How does a small helical protein grip a surface where leucines lie among lysines, glutamines and serines? Burying nonpolar side chains generally pays, but polar groups that lose their water need new partners. The site here is a largely helical stretch of an HTH merR-type domain-containing protein from Levilactobacillus.

Target sequence: MSQYLFLKKDKIRLLSSQLDSLYWLLVSSEGSSSMTTYTTKQVADRLNMSVSQLQYYDQLGIIPDLQRTANGYRQFTAANVTWLTQVKVFIDSGMPLKDIQRLTTLVLAGKRQTAAQQNAIIADHLAHLKHRQAETAAQITFIENFLAEHPTD

Starting minibinder: GDEDGDDEDLSEEEFEAAAEKVLDLLFGILNKLQSYFPDVADDPEARKIIKKIIKLMLKLLKRVDNGKGPDPKLLKELIKLVDELDALVEKKQ

Here is the predicted structure of the unmutated complex.
Amino acid sequence: MSQYLFLKKDKIRLLSSQLDSLYWLLVSSEGSSSMTTYTTKQVADRLNMSVSQLQYYDQLGIIPDLQRTANGYRQFTAANVTWLTQVKVFIDSGMPLKDIQRLTTLVLAGKRQTAAQQNAIIADHLAHLKHRQAETAAQITFIENFLAEHPTD
Amino acid sequence: GDEDGDDEDLSEEEFEAAAEKVLDLLFGILNKLQSYFPDVADDPEARKIIKKIIKLMLKLLKRVDNGKGPDPKLLKELIKLVDELDALVEKKQ
Repeated sequence: MSQYLFLKKDKIRLLSSQLDSLYWLLVSSEGSSSMTTYTTKQVADRLNMSVSQLQYYDQLGIIPDLQRTANGYRQFTAANVTWLTQVKVFIDSGMPLKDIQRLTTLVLAGKRQTAAQQNAIIADHLAHLKHRQAETAAQITFIENFLAEHPTD
Repeated sequence: GDEDGDDEDLSEEEFEAAAEKVLDLLFGILNKLQSYFPDVADDPEARKIIKKIIKLMLKLLKRVDNGKGPDPKLLKELIKLVDELDALVEKKQ
């Protein structure tokens, strides 16, 4: 099987998932109101996260400006959901939650004013991913040669 | 088939290069949509354009997933809509 086809399918899945989430925000907010809000369960179901995960992320302060009803229920805005779709990529790729907390703090302090600091955190994560990619490539090379030297069947 | 790609529009190598270019374009547009969305989510014109952009992007993704070459008509329409969205966002600045 072509290794290119493997990598292409993962990119297609990521793009599709992100696009489906944006489309859902547009459709579910009929009437173009910034007042449209979503429950924790609605967001969890859309983003393929548990309710407990979202509650934990709220406790960690990585969901900026999350509002609550008078009864204390969380009210997610479209901005909250958009942020979470992007942060999910950072989480799923292994960015430490402490770094995501710092990104959130920087965004709240001023997205434009703190852009250099945000980019430094993201660039460090990218460097880690590239290092892991190189490690994996080396491991694949070793295993391919191992199989070539030990043909069976 | 290295010699017998005559009846296809693209060789395997040409297809893979075109698919990679389409995917790179779509990641760039996704990032743009995510950046714009919180600022224009209540603008009815922006919402309509974004819906159309997303539908076209999903069509192009499905073509790539099915091993088909890029549809030039869909790409041209997508670029036109992205340009329209950029212009609309610039006005709100």

All structures and changes in binding described here come from computation, not from measurement. Replacements are always in the binder, and the residues they contact belong to the target. Each mutant is built on and compared with the running best, initially the starting design, and its replacements are kept only if it scores above that design.

What does F15Y+A19I+F27L+D42E do? In the first helix, F15 and A19 graze target K8, and F27 rests on target K11, L14 and L15. Loop residue D42 hydrogen-bonds to target S34.

Prediction: The mutant scores below the running best. I19 gains contact with K8, but Y15 has no steady partner, E42 loses the hydrogen bonds, and L27 reaches only L15. The lost aromatic coverage is a plausible cause.

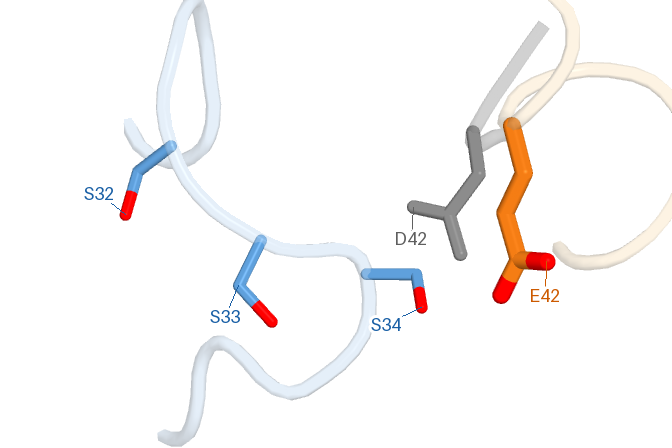
D42E beside target S32, S33 and S34, with the old side chain gray, the new one orange and the target's residues blue. In every panel, a dashed line is a polar contact in that particular model; the text follows the consensus of the predictions, so the two can differ.

How does E16I+L33W+D42S fare? E16 skims target S2 and Y4, L33 in the first helix lies against target L22, and D42 meets target S33 and S34.

Prediction: It is expected to be a much weaker binder. I16 settles on Y4, but neither W33 nor S42 holds a steady contact, and binder Q34 loses its hydrogen bond to target Q86. Tryptophan may be too bulky for the leucine's place.

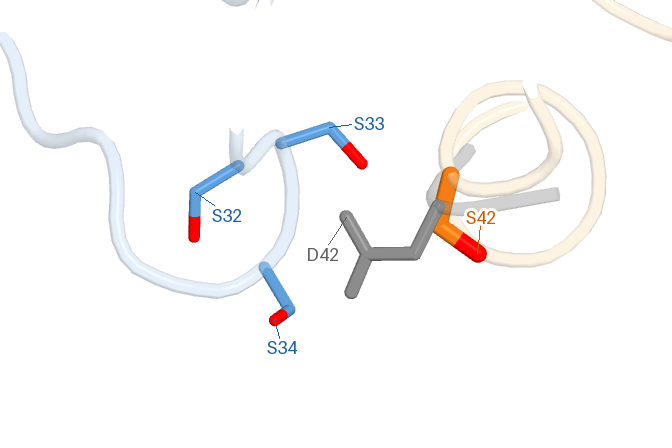
D42S with target S32, S33 and S34.

What follows from F37Y+R47L+I54E? Loop residue F37 covers target L22, L25, L26 and A78. In the second helix, R47 hydrogen-bonds to target S29 and the L26 backbone, and I54 sits on target L19, L22 and Y23.

Prediction: The combination is computed to be highly unfavorable, and no reliable bound arrangement emerges. A carboxylate among leucines is probably costly, as may be the loss of arginine's hydrogen bonds.

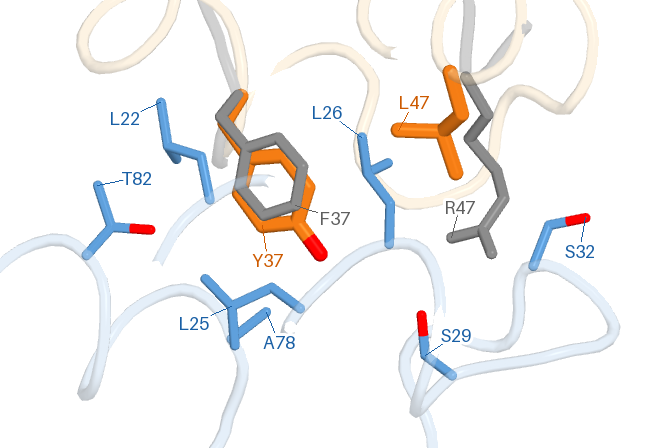
F37Y and R47L overlaid on the earlier design's pose, near target L22, L25, L26 and S29.

What about L26F+D42N+K55S? Binder L26 touches target L15, D42 bonds to target S34, and K55 leans on target Y23.

Prediction: These replacements are predicted to be tolerated but bring no gain. F26 keeps the L15 contact, while N42 and S55 only brush S33 and Y23, respectively. The original contacts of D42 and K55 therefore seem dispensable.

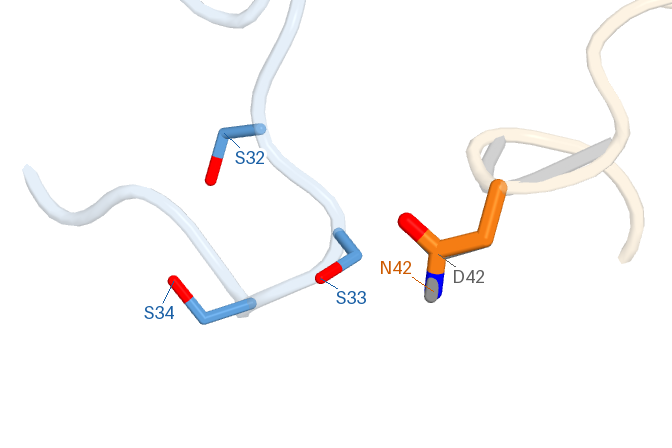
D42N near target S32, S33 and S34.

How does E8V+S35D+L58R+I79R compare? Of these, only L58 in the second helix has a steady partner, target L19.

Prediction: It scores level with the running best and is not kept. R58 trades L19 for contact with Y23 and a salt bridge to D20, D35 pairs with K111, and V8 and R79 stay unengaged. Salt bridges exposed to water often yield little net benefit, which may apply here.

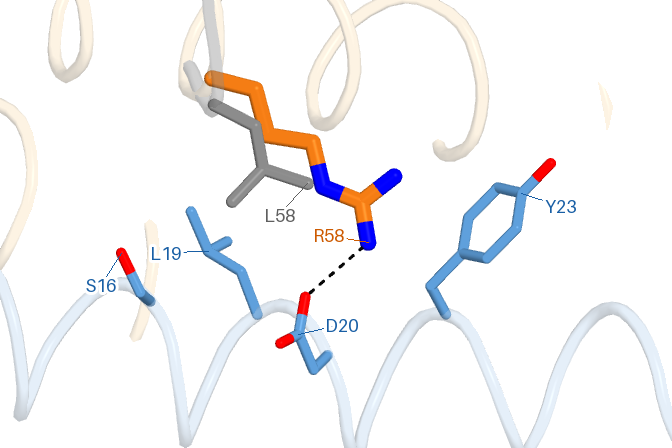
L58R among target S16, L19, D20 and Y23.

What happens with F15W+D42N+L58K? F15 lies at the fringe by target K8, D42 bonds to target S34, and L58 rests on target L19.

Prediction: The set is predicted to be harmless, without being helpful. W15 grazes L5, N42 has no steady contact, and K58 bonds to S16 and pairs with D20. Position 58 apparently borders both nonpolar and polar surface, so it can use either.

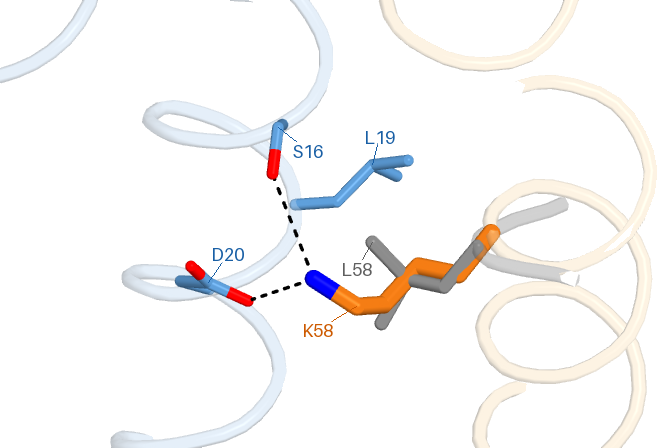
L58K with target S16, L19 and D20.

What is the effect of L23H+L30V+I54N+L61F? In the first helix, L23 touches target K8 and K11, and L30 touches target L15, Q18 and L19. In the second, I54 covers target L19, L22 and Y23, and L61 covers target I12 and L15.

Prediction: The mutant scores far below the running best, and the binder shifts position. H23 and F61 reach more residues and V30 keeps its partners, but N54 gives up L22 and Y23, and binder Q34 loses its hydrogen bonds. Reshaping the central side chains probably spoils the fit despite the added contacts.

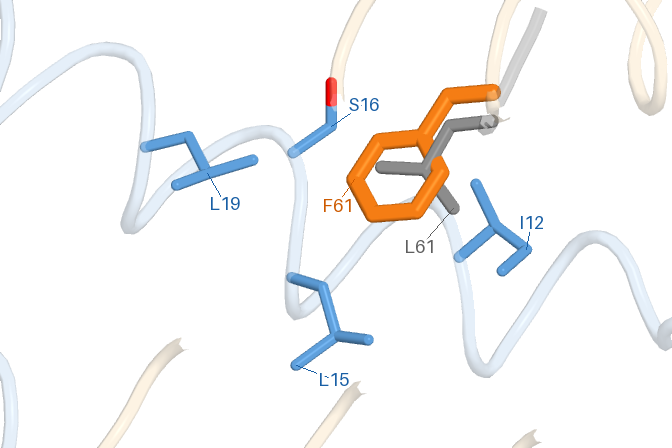
L61F against target I12, L15, S16 and L19.

Where does E16V+Q34K+I54L+M57R lead? E16 is peripheral, near target Y4, and Q34 hydrogen-bonds to target Q18 and Q86. Both I54 and M57 lie on target L19.

Prediction: It is predicted to be severely damaging, leaving no dependable model of the complex. Arginine brings charge to a leucine surface, and lysine cannot accept hydrogen bonds as glutamine does. Either could contribute, as could the altered branching at 54.

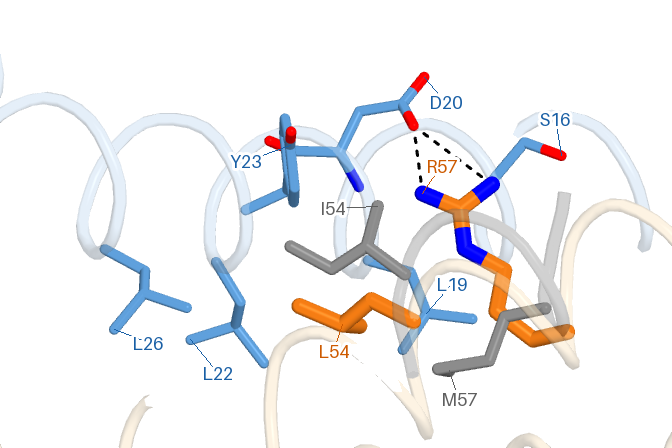
I54L and M57R near target L19, L22 and Y23.

What results from L23V+R47L+I54D? L23 lies along target K8 and K11, R47 bonds to target S29 and the L26 backbone, and I54 covers target L19, L22 and Y23.

Prediction: A far weaker binder is expected, with no trustworthy placement on the target. As in the I54E mutant, an acid at 54 comes with loss of R47, so their likely costs cannot be separated.

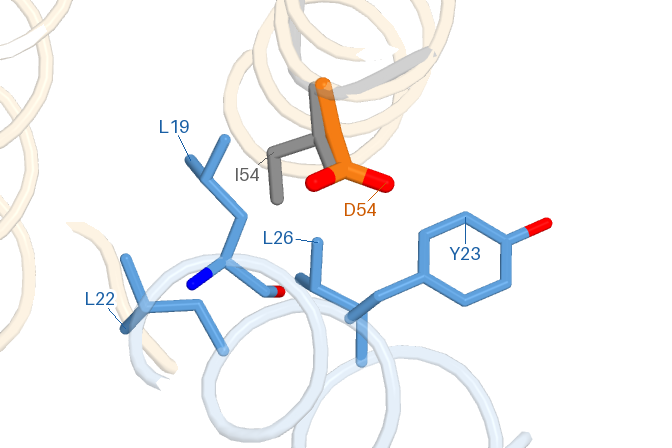
I54D overlaid on the earlier design's pose, with target L19, L22, Y23 and L26.

How does L26R+I50V+L58A perform? Binder L26 contacts target L15, I50 contacts target L26, and L58 contacts target L19.

Prediction: It is computed to be strongly unfavorable, and its binding geometry is uncertain. Charge beside L15 may be costly where phenylalanine was accepted, and valine and alanine both leave less nonpolar surface to bury.

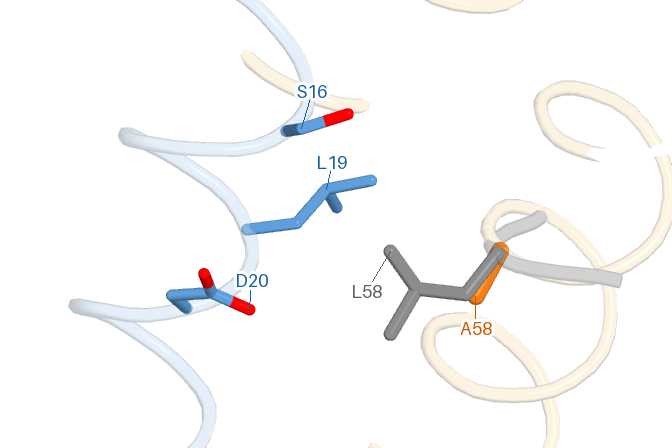
L58A beside target S16, L19 and D20.

What does L23Q+I50L+K55M change? L23 meets target K8 and K11, I50 meets target L26, and K55 meets target Y23.

Prediction: The result is computed to be neutral, so the running best stands. L50 and M55 keep their partners, and Q23 touches L7 and hydrogen-bonds to K11. Binder E20 loses its salt bridge to K11 while the first helix picks up target F6, so gains and losses may cancel.

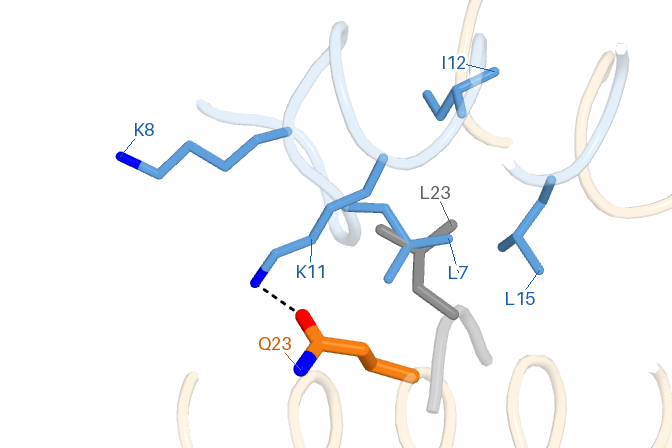
L23Q with target L7, K8 and K11.

What comes of E16Y+P44I+I54K? E16 lightly touches target S2 and Y4, P44 has no steady partner, and I54 lies on target L19, L22 and Y23.

Prediction: The mutant is predicted to be harmful. Y16 spreads over Y4, L5 and K8, and I44 remains unengaged. K54 loses L22, while binder K51 and K55 lose target Y23. Lysine's hydrocarbon stem probably replaces isoleucine only in part.

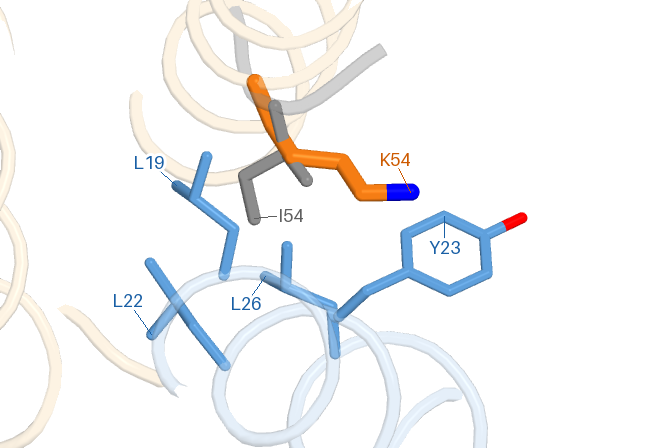
I54K facing target L19, L22, Y23 and L26.

How does L23W+L25W+A41P fare? L23 rests on target K8 and K11, whereas binder L25 in the first helix and A41 in the loop make no steady target contact.

Prediction: This mutant is predicted to be advantageous and becomes the running best, with all three replacements. W23 adds I12 to its partners, P41 meets target L26, and W25 stays off the target. Broader nonpolar coverage and a stiffer loop are both plausible reasons, though neither is tested alone.

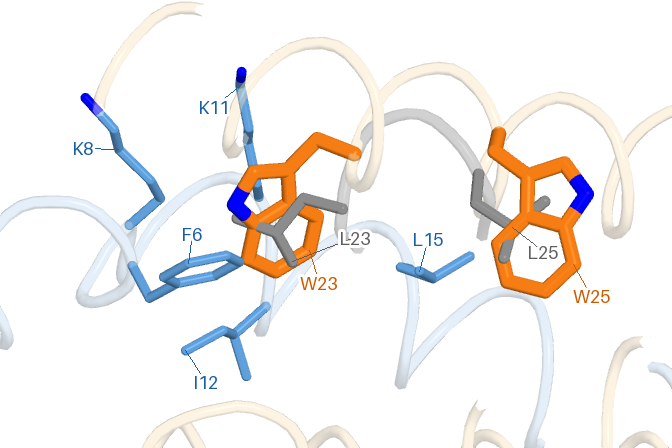
L23W and L25W shown with target F6, K8, K11, I12 and L15.

What does E12A+E16D+A19K+F27Y do? In the new running best, E12 hydrogen-bonds to target Y4, E16 touches target L5, A19 touches target F6, and F27 covers target K11, L14 and L15.

Prediction: It is expected to be a weaker binder. A12 loses Y4, D16 only grazes it, and K19 comes close to the positive K8. Y27 keeps L14 and L15 and bonds to the K11 backbone. Charge repulsion and a looser hold on the target's N-terminal end may outweigh that bond.

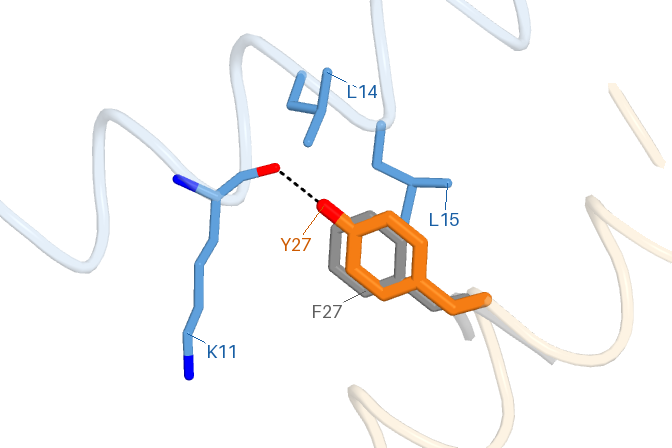
F27Y against target K11, L14 and L15.

What happens with L30Q+F37M+R47I+K55N? L30 touches target L15 and Q18, and F37 covers target L22, L25 and L26. R47 bonds to target S29 and the L26 backbone, and K55 leans on target Y23.

Prediction: It scores far below the running best. Q30 gains a hydrogen bond to Q18, but M37 loses L22, I47 retains only nonpolar contact with L26, and N55 hardly reaches Y23. Burying an amide among leucines while removing arginine's bonds is a likely explanation.

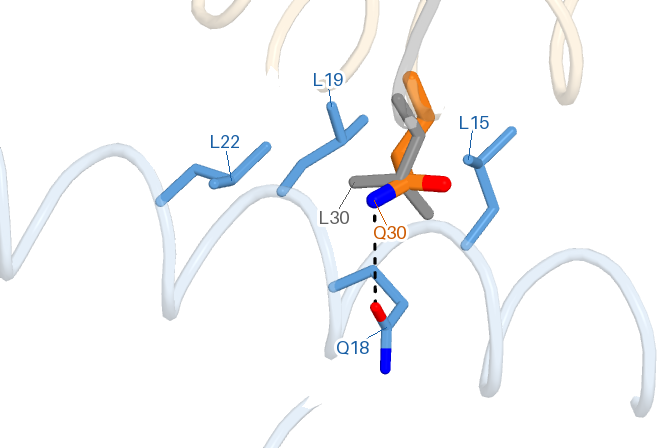
L30Q among target L15, Q18, L19 and L22.

How does L30E+I54L+L61M compare? L30 lies on target L15 and Q18, I54 on target L19, L22 and Y23, and L61 on target I12, L15 and S16.

Prediction: The set is predicted to be very damaging. E30 sits against L15, Q18 and L19, L54 keeps the isoleucine's partners, and M61 holds only L15. A buried carboxylate and thinner coverage at 61 are the likeliest costs, though a poorer fit of leucine at 54 remains possible.

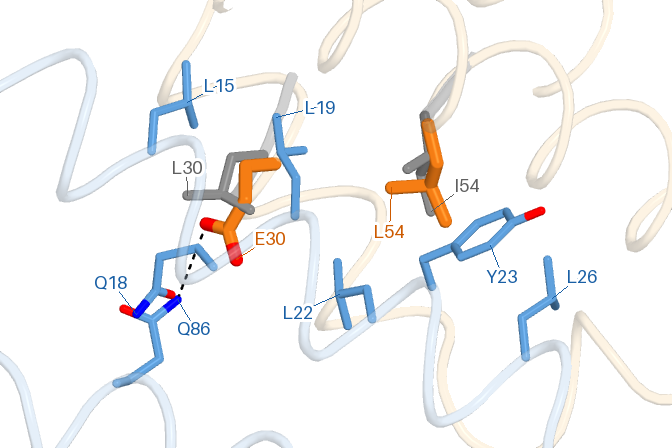
L30E and I54L with target L15, Q18, L19, L22 and Y23.

What follows from W23F+Q34F+G67D+I79R? W23 covers target K8, K11 and I12. Q34 hydrogen-bonds to target Q18 and Q86 and touches target L22 and T82. Loop residue G67 skims target Q3, and I79 in the third helix has no steady partner.

Prediction: The mutant is computed to be favorable and takes over as the running best. F23 adds L15, and D67 forms a salt bridge with K8. F34 gives up the hydrogen bonds but spans Q18, L22, T82, T85 and Q86, while R79 stays clear of the target. A ring bridging two target helices may repay the lost bonds, although the gain belongs to the whole set.

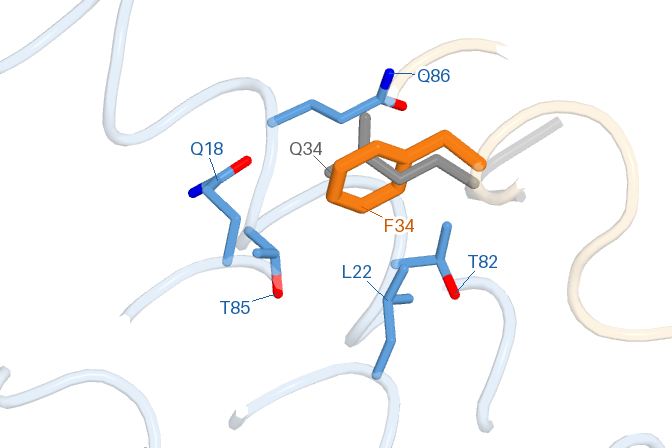
Q34F with target Q18, L22, T82, T85 and Q86.

This is the best design overall. It carries L23F+L25W+Q34F+A41P+G67D+I79R relative to the start, is expected to be a stronger binder, and has a confidently modelled interface.

Final sequence: GDEDGDDEDLSEEEFEAAAEKVFDWLFGILNKLFSYFPDVPDDPEARKIIKKIIKLMLKLLKRVDNDKGPDPKLLKELRKLVDELDALVEKKQ

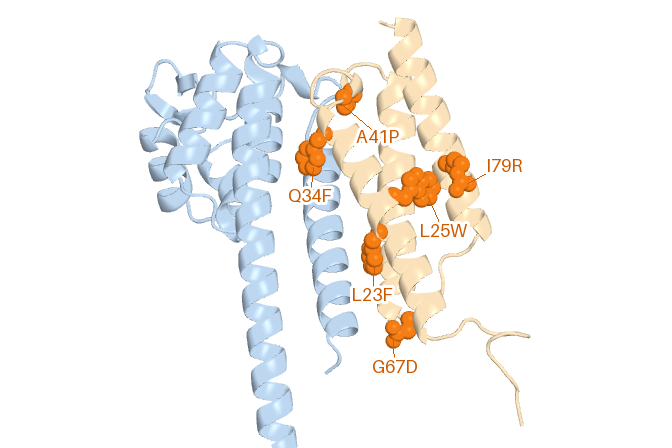
The final complex, with the target pale blue, the binder pale orange and side chains that differ from the start as orange spheres.

What does this target want from a binder? The predictions favor continuous nonpolar cover over target I12, L15, L19, L22 and L26. Binder F27, L30, L33, F37, I54 and L61 supply much of it, supported by nonpolar residues at 26, 50 and 57. They also favor designs with aromatic rings at 23 and 34, proline at 41, arginine bonding near target S29 from 47, and aspartate at 67 facing target K8. Binder positions 42, 55 and 58 appear more forgiving, accepting asparagine, serine or methionine, and a long basic residue, respectively.

The predictions argue against charge at binder positions 26, 30, 54 and 57, tryptophan at 33, lysine at 19, and aliphatic substitutes for R47. Shape appears to matter as well, since even mutants with conservative changes at 27, 30 or 54 score below the running best. Because the replacements come in groups, each of these preferences remains an inference.